A surface that mixes exposed hydrophobic groups with charges of both signs asks a lot of a binder, which must cover the greasy patches without stranding a charge or pressing like charges together. The site considered here, on a DUF1476 domain-containing protein from Bradyrhizobium sp., posed this problem. One helix offered phenylalanines among glutamates and basic residues, while another stretch offered aspartates, an isoleucine and a short proline-containing loop.

Target sequence: MRDRAERYADNKARRHGTMTTLDKRENAFEAEFAHQEELKFRARERAVRNLAIWAAGRLGKAGDALDAYARDVVDADITSPAIDATIKRVAEVLAPHGIGEKEIRRMMDRLMSAADLELRSPGQPSS

Starting antibody Fv: VH: EVQLQQSGPELVKPGASVKISCKASGYTLKYYNENWVKQSHGKSLEWIGNIFFYRGLASYNQKFKGKATLTVDKSSTTAYMELRSLTSEDSAVYYCTRGFGRSFIFPYWGQGTTLTVSS VL: DIVMTQSHKFMSTSVGDRVSITCKASQDVSNDLAWYQQKPGQSPKLLIYSASNRYTGVPDRFTGSGSGTDFTFTISSVQAEDLAVYYCQQYRSTPVTFGGGTKLEIK

Binder residues are marked HC (heavy chain) or LC (light chain), and unmarked residues belong to the target. Numbering is sequential along each chain. Every structure and outcome below was predicted by a model, and none was tested experimentally. Each variant was built on the best design so far, called the current lead, and compared with it.

## Variant 1: HC Y31F + HC G101L + LC Y91F

In the starting design, HC Y31 in CDR-H1 rested against F41, HC G101 in CDR-H3 grazed the same ring, and LC Y91 in CDR-L3 brushed P81. Substituting all three left predicted affinity essentially unchanged, and the starting design remained the lead.

HC F31 kept the F41 contact, HC L101 leaned more fully on that ring, and LC F91 stayed marginal. Dropping the hydroxyls and adding a leucine seemed tolerable, although opposing effects could have cancelled.

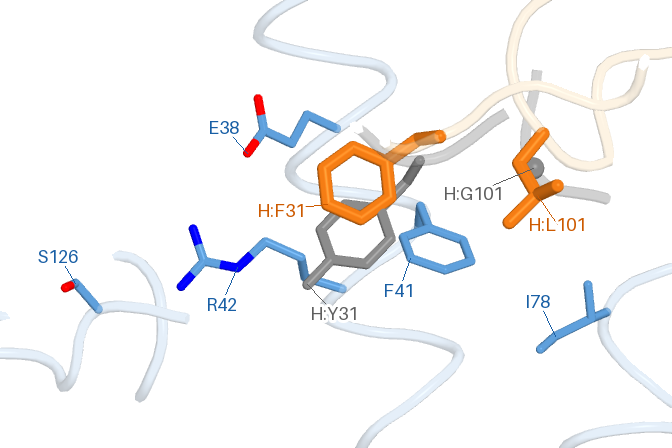
HC Y31F + HC G101L near E38, F41, R42 and I78, with old side chains in gray, new ones in orange and target residues in blue. These views use one predicted model apiece and draw its polar contacts as dashes; the text follows the consensus of the predictions, so the two can differ.

## Variant 2: HC R102S

HC R102 in CDR-H3 lay against F41, R44, D77 and I78, forming a salt bridge with D77 but sitting close to the positive R44. With serine there, predicted affinity was higher, and this variant became the current lead.

HC S102 made only glancing contacts in the same area. The arginine's repulsion from R44, or the cost of fitting its bulk, had probably outweighed its salt bridge.

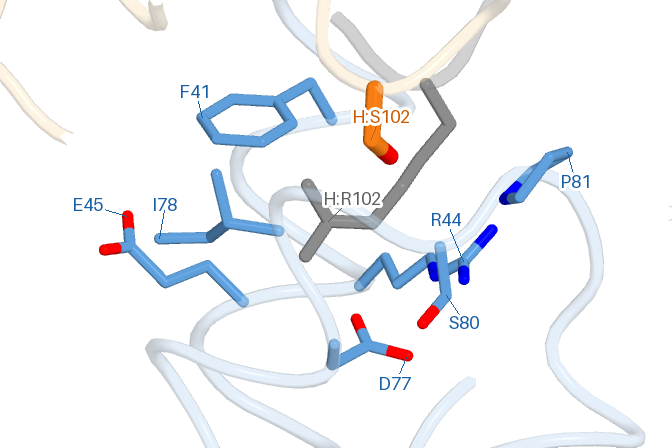
HC R102S with F41, R44, D77, I78 and P81.

## Variant 3: HC Y31R

In the current lead, HC Y31 spread across E38, F41 and R42. The arginine variant came out behind in the prediction and was set aside.

HC R31 kept F41 and formed a salt bridge with E45, but gave up E38 and R42. HC L29 also left A34, and HC E1 came near the like-charged E30. A broad ring probably covered this part of the helix better than a flexible, charged chain.

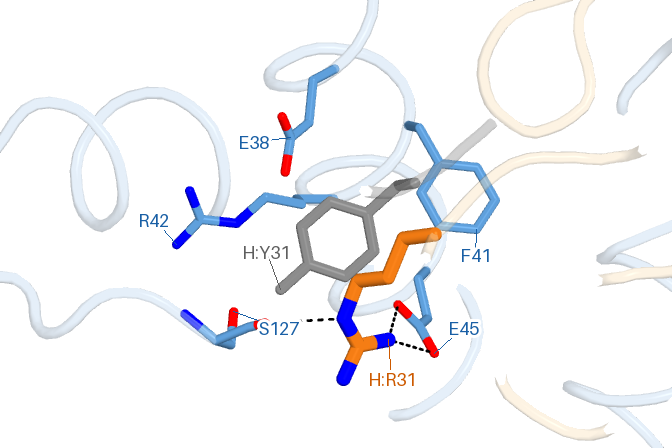
HC Y31R with E38, F41, R42 and E45.

## Variant 4: HC L57F + LC Y55R

HC L57 in CDR-H2 sat against D75, and LC Y55 in CDR-L2 against F33. With both replaced, the antibody was far less likely to bind, by the model, and neither substitution was kept.

The model could not place the complex reliably, so there were no new contacts to interpret. Phenylalanine may have crowded D75, or arginine may have disrupted the aromatic cover over F33, but the two could not be separated.

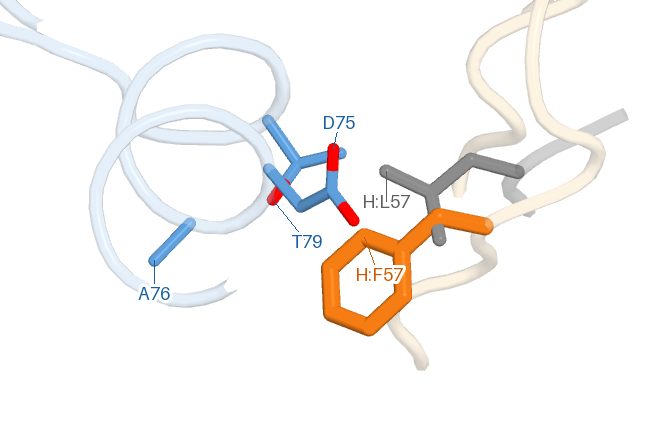
HC L57F with D75, A76 and T79.

## Variant 5: HC R55K

HC R55 in CDR-H2 formed a salt bridge with D75 while lying near the like-charged R49. Lysine lowered predicted affinity, so the current lead stood.

HC K55 kept the bridge and was no longer close to R49, while HC F104 lost its contact with T79. That loss may have contributed, but the local contacts did not explain the result.

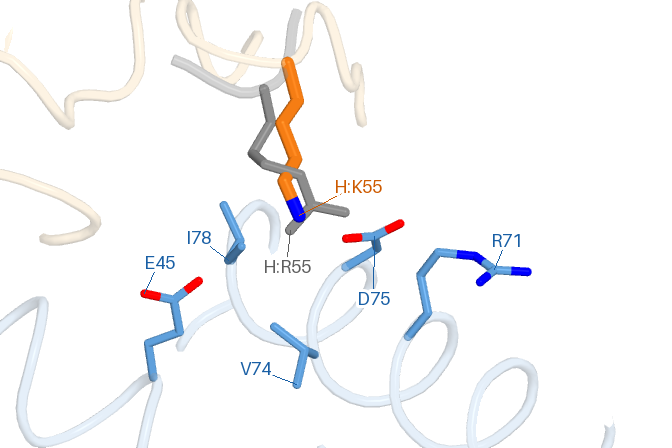
HC R55K with R71, V74, D75 and I78.

## Variant 6: LC Y91I + LC R92H

In CDR-L3, LC Y91 only skimmed P81, whereas LC R92 lay against A82 and paired with D84. This variant came out behind in the prediction and was dropped.

LC I91 remained marginal, and LC H92 just reached P81 and A82, with no salt bridge. HC N50 gained a hydrogen bond to the T79 backbone, but HC Y31 lost E38 and R42. Histidine is shorter than arginine and mostly neutral, making the missing D84 pairing a plausible, though not isolated, cause.

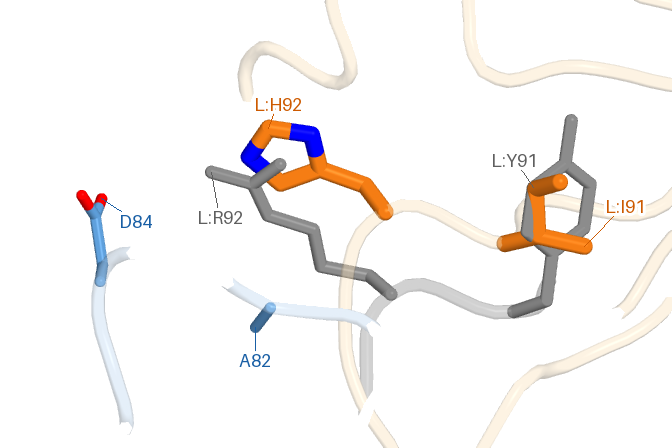
LC Y91I + LC R92H with A82 and D84.

## Variant 7: HC Y31L + HC F52W + LC R92H

HC Y31 covered E38, F41 and R42, HC F52 in CDR-H2 touched F41 and I78, and LC R92 engaged A82 and D84. Predicted affinity was lower for the combination, which was not carried forward.

HC W52 kept its partners and added a hydrogen bond to the I78 backbone. However, HC L31 held only F41, LC H92 again lacked the salt bridge, and HC L29 left A34. These losses could have masked any benefit from the tryptophan.

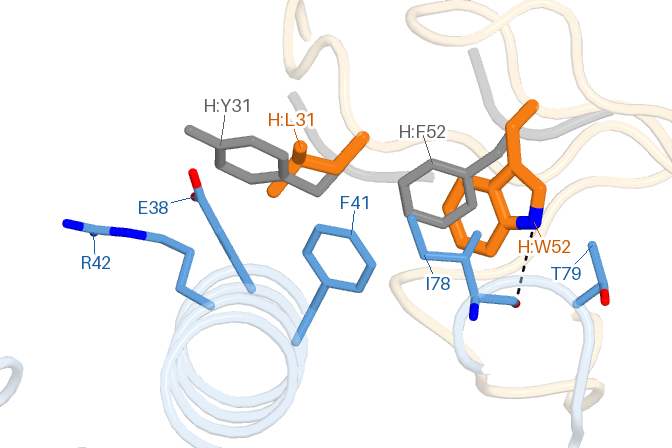
HC Y31L + HC F52W with E38, F41, R42, I78 and T79.

## Variant 8: HC N33R + HC F104W

HC N33 in CDR-H1 had no consistent target contact, and HC F104 in CDR-H3 rested on T79 and P81. The pair made binding more likely, by the model, and both entered the current lead.

HC R33 hydrogen-bonded to the I78 backbone, and HC W104 extended over T79, S80 and P81. HC L57 also reached I78 and HC S102 bonded to the E37 backbone, although HC R55 now lay near R71. Helix ends often expose backbone carbonyls, which may have suited a long donor, while the larger ring probably covered the adjoining loop better. Neither substitution was tried alone.

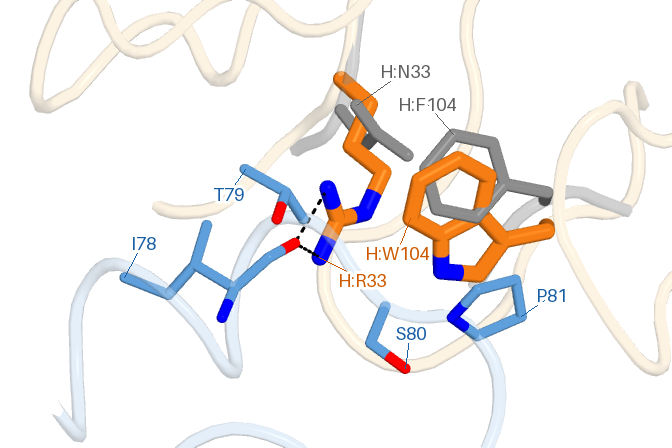
HC N33R + HC F104W with I78, T79, S80 and P81.

## Variant 9: HC Y54S + HC R55K + HC G56V

Of these CDR-H2 neighbours, only HC R55 engaged the target steadily, pairing with D75 close to the positive R71. The variant came out ahead in the prediction, and the current lead took on all three substitutions.

HC K55 kept the salt bridge, touched I78 and was no longer close to R71. HC S54 and HC V56 made no lasting contact, and HC S103 lost a hydrogen bond to E37. Since lysine alone had lowered predicted affinity in an earlier lead, either its new surroundings suited it better or its neighbours supplied the gain, perhaps by reshaping the loop.

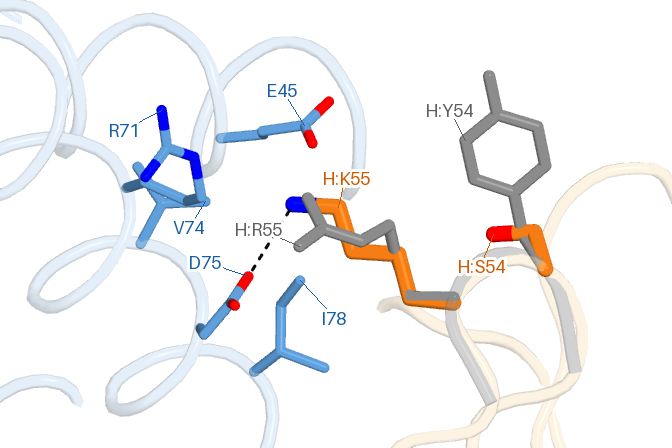
HC Y54S + HC R55K with R71, V74, D75 and I78.

## Variant 10: HC A58T + LC D32N

HC A58 in CDR-H2 lightly brushed T79, and LC D32 in CDR-L1 had no regular partner on the target. The prediction placed this variant about level with the current lead, which was retained.

HC T58 still only brushed T79 and LC N32 stayed unengaged, while HC K55 lost its I78 contact. Both positions were probably too peripheral for such modest changes to matter.

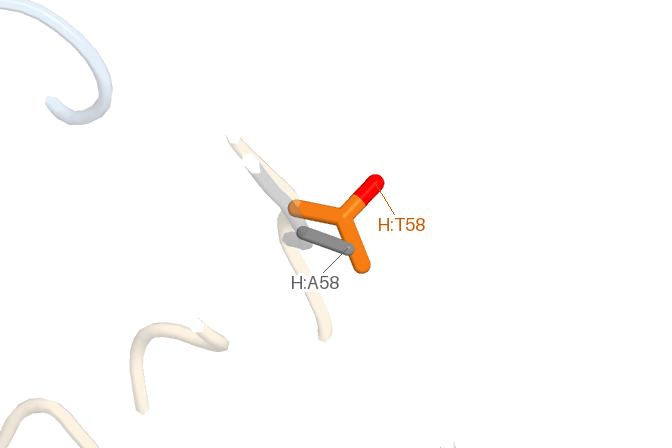
HC A58T, with no target residue near enough to be drawn.

## Variant 11: HC P107L

HC P107 in CDR-H3 made no sustained contact with the target. Predicted affinity was much lower with leucine, and the proline stayed.

HC L107 did not engage the target either, but the binding pose moved and HC S102 lost E37 and K40. Proline restricts the backbone, so it probably held the loop in a shape that positioned other residues.

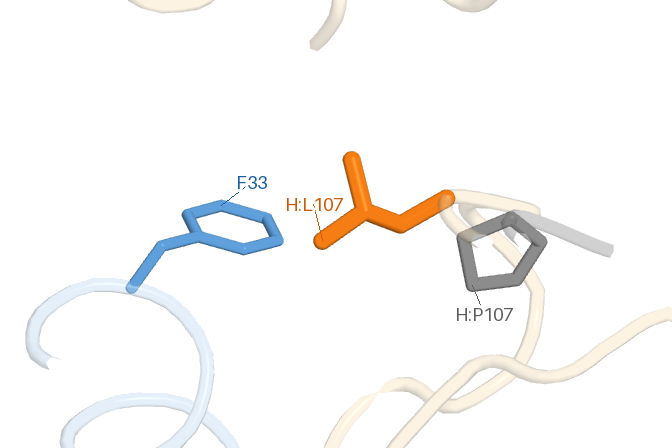
HC P107L with F33.

## Variant 12: HC Y27W + HC F100W

HC Y27 in CDR-H1 touched A34, and HC F100 in CDR-H3 lay across F33, A34 and E37. The variant was about as likely to bind as the current lead, by the model, and did not replace it.

HC W100 kept the same partners, while HC W27 lost steady contact. HC L29 picked up A34 and E38, and the HC Y31 backbone hydrogen-bonded to E38. The larger rings seemed to redistribute contacts with no net benefit.

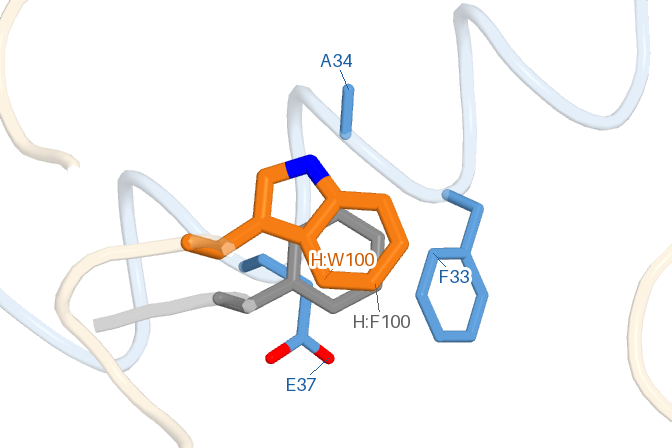
HC F100W with F33, A34 and E37.

## Variant 13: HC S103N

HC S103 in CDR-H3 made only slight contact with E37. The asparagine variant came out far behind in the prediction and was discarded.

HC N103 also just grazed E37, but the antibody settled differently. HC R33 bonded to the S80 backbone and HC F52 and HC L57 met T79, while HC Y31 lost R42, HC F52 lost F41 and HC K55 lost its salt bridge. The larger side chain may not have fitted the existing loop arrangement.

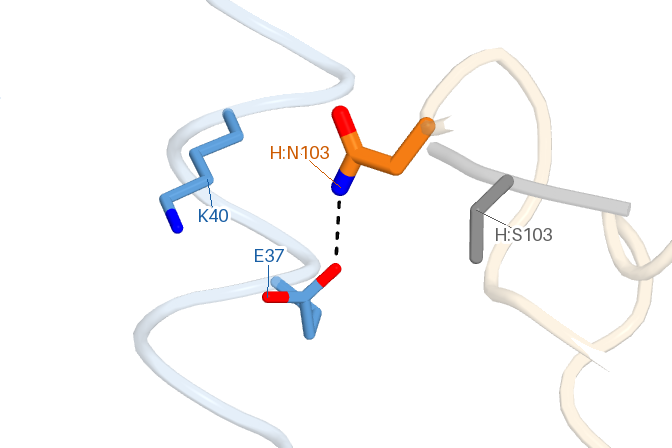
HC S103N with E37 and K40.

## Variant 14: LC Y55F

LC Y55 in CDR-L2 rested against F33. Removing its hydroxyl lowered predicted affinity, so tyrosine was kept.

LC F55 still met F33 and HC L29 gained A34, but LC T56 lost F33 and HC S102 lost E37 and K40. The hydroxyl may have helped position nearby loops, although no target hydrogen bond accounted for this.

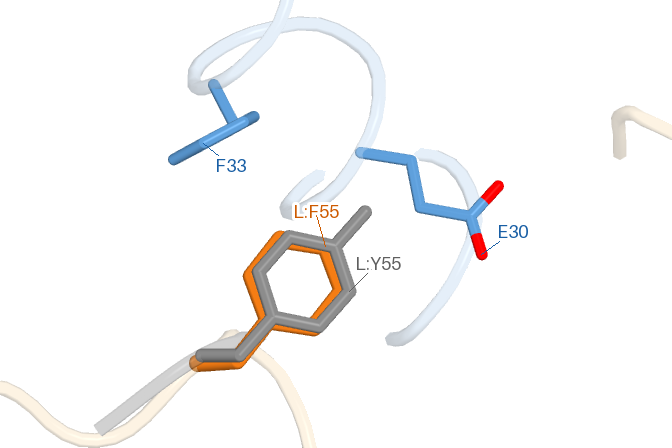
LC Y55F with E30 and F33.

## The resulting design

Variant 9 was the best overall, carrying HC N33R + HC Y54S + HC R55K + HC G56V + HC R102S + HC F104W with an unchanged light chain. Its predicted affinity was far higher than that of the start, and its interface was modelled with confidence.

Final antibody Fv: VH: EVQLQQSGPELVKPGASVKISCKASGYTLKYYRENWVKQSHGKSLEWIGNIFFSKVLASYNQKFKGKATLTVDKSSTTAYMELRSLTSEDSAVYYCTRGFGSSWIFPYWGQGTTLTVSS VL: DIVMTQSHKFMSTSVGDRVSITCKASQDVSNDLAWYQQKPGQSPKLLIYSASNRYTGVPDRFTGSGSGTDFTFTISSVQAEDLAVYYCQQYRSTPVTFGGGTKLEIK

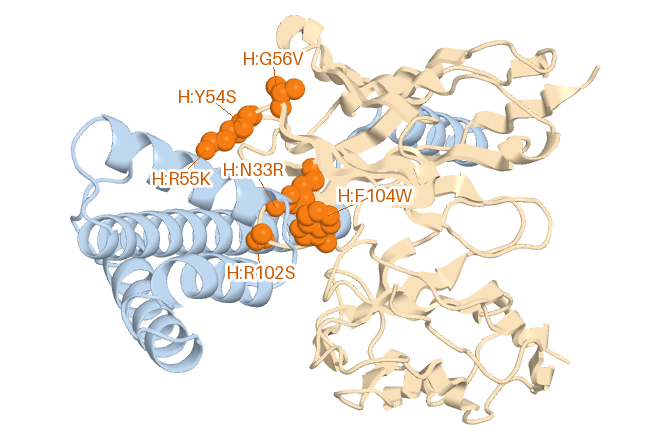
The final complex, with the target in pale blue, the binder in pale orange and side chains that differ from the start as orange spheres.

Along the first helix, the predictions favored aromatic cover: LC Y49, LC Y55 and HC F100 around F33, and HC Y31 and HC F52 around F41. Tyrosine was preferred at LC 55, and serine over arginine at HC 102. Around I78 to P81, they favored a long hydrogen-bond donor at HC 33 together with a large ring at HC 104. The best design also kept positive side chains at HC 55 for D75 and LC 92 for D84, with the merit of lysine at HC 55 apparently depending on context.

The predictions argued against arginine at HC 31 or beside R44, even when it made a salt bridge, and against the combinations containing LC R92H or HC L57F + LC Y55R. They also strongly favored keeping proline at HC 107 and a small serine at HC 103, which hardly met the target but appeared to hold the interface in place.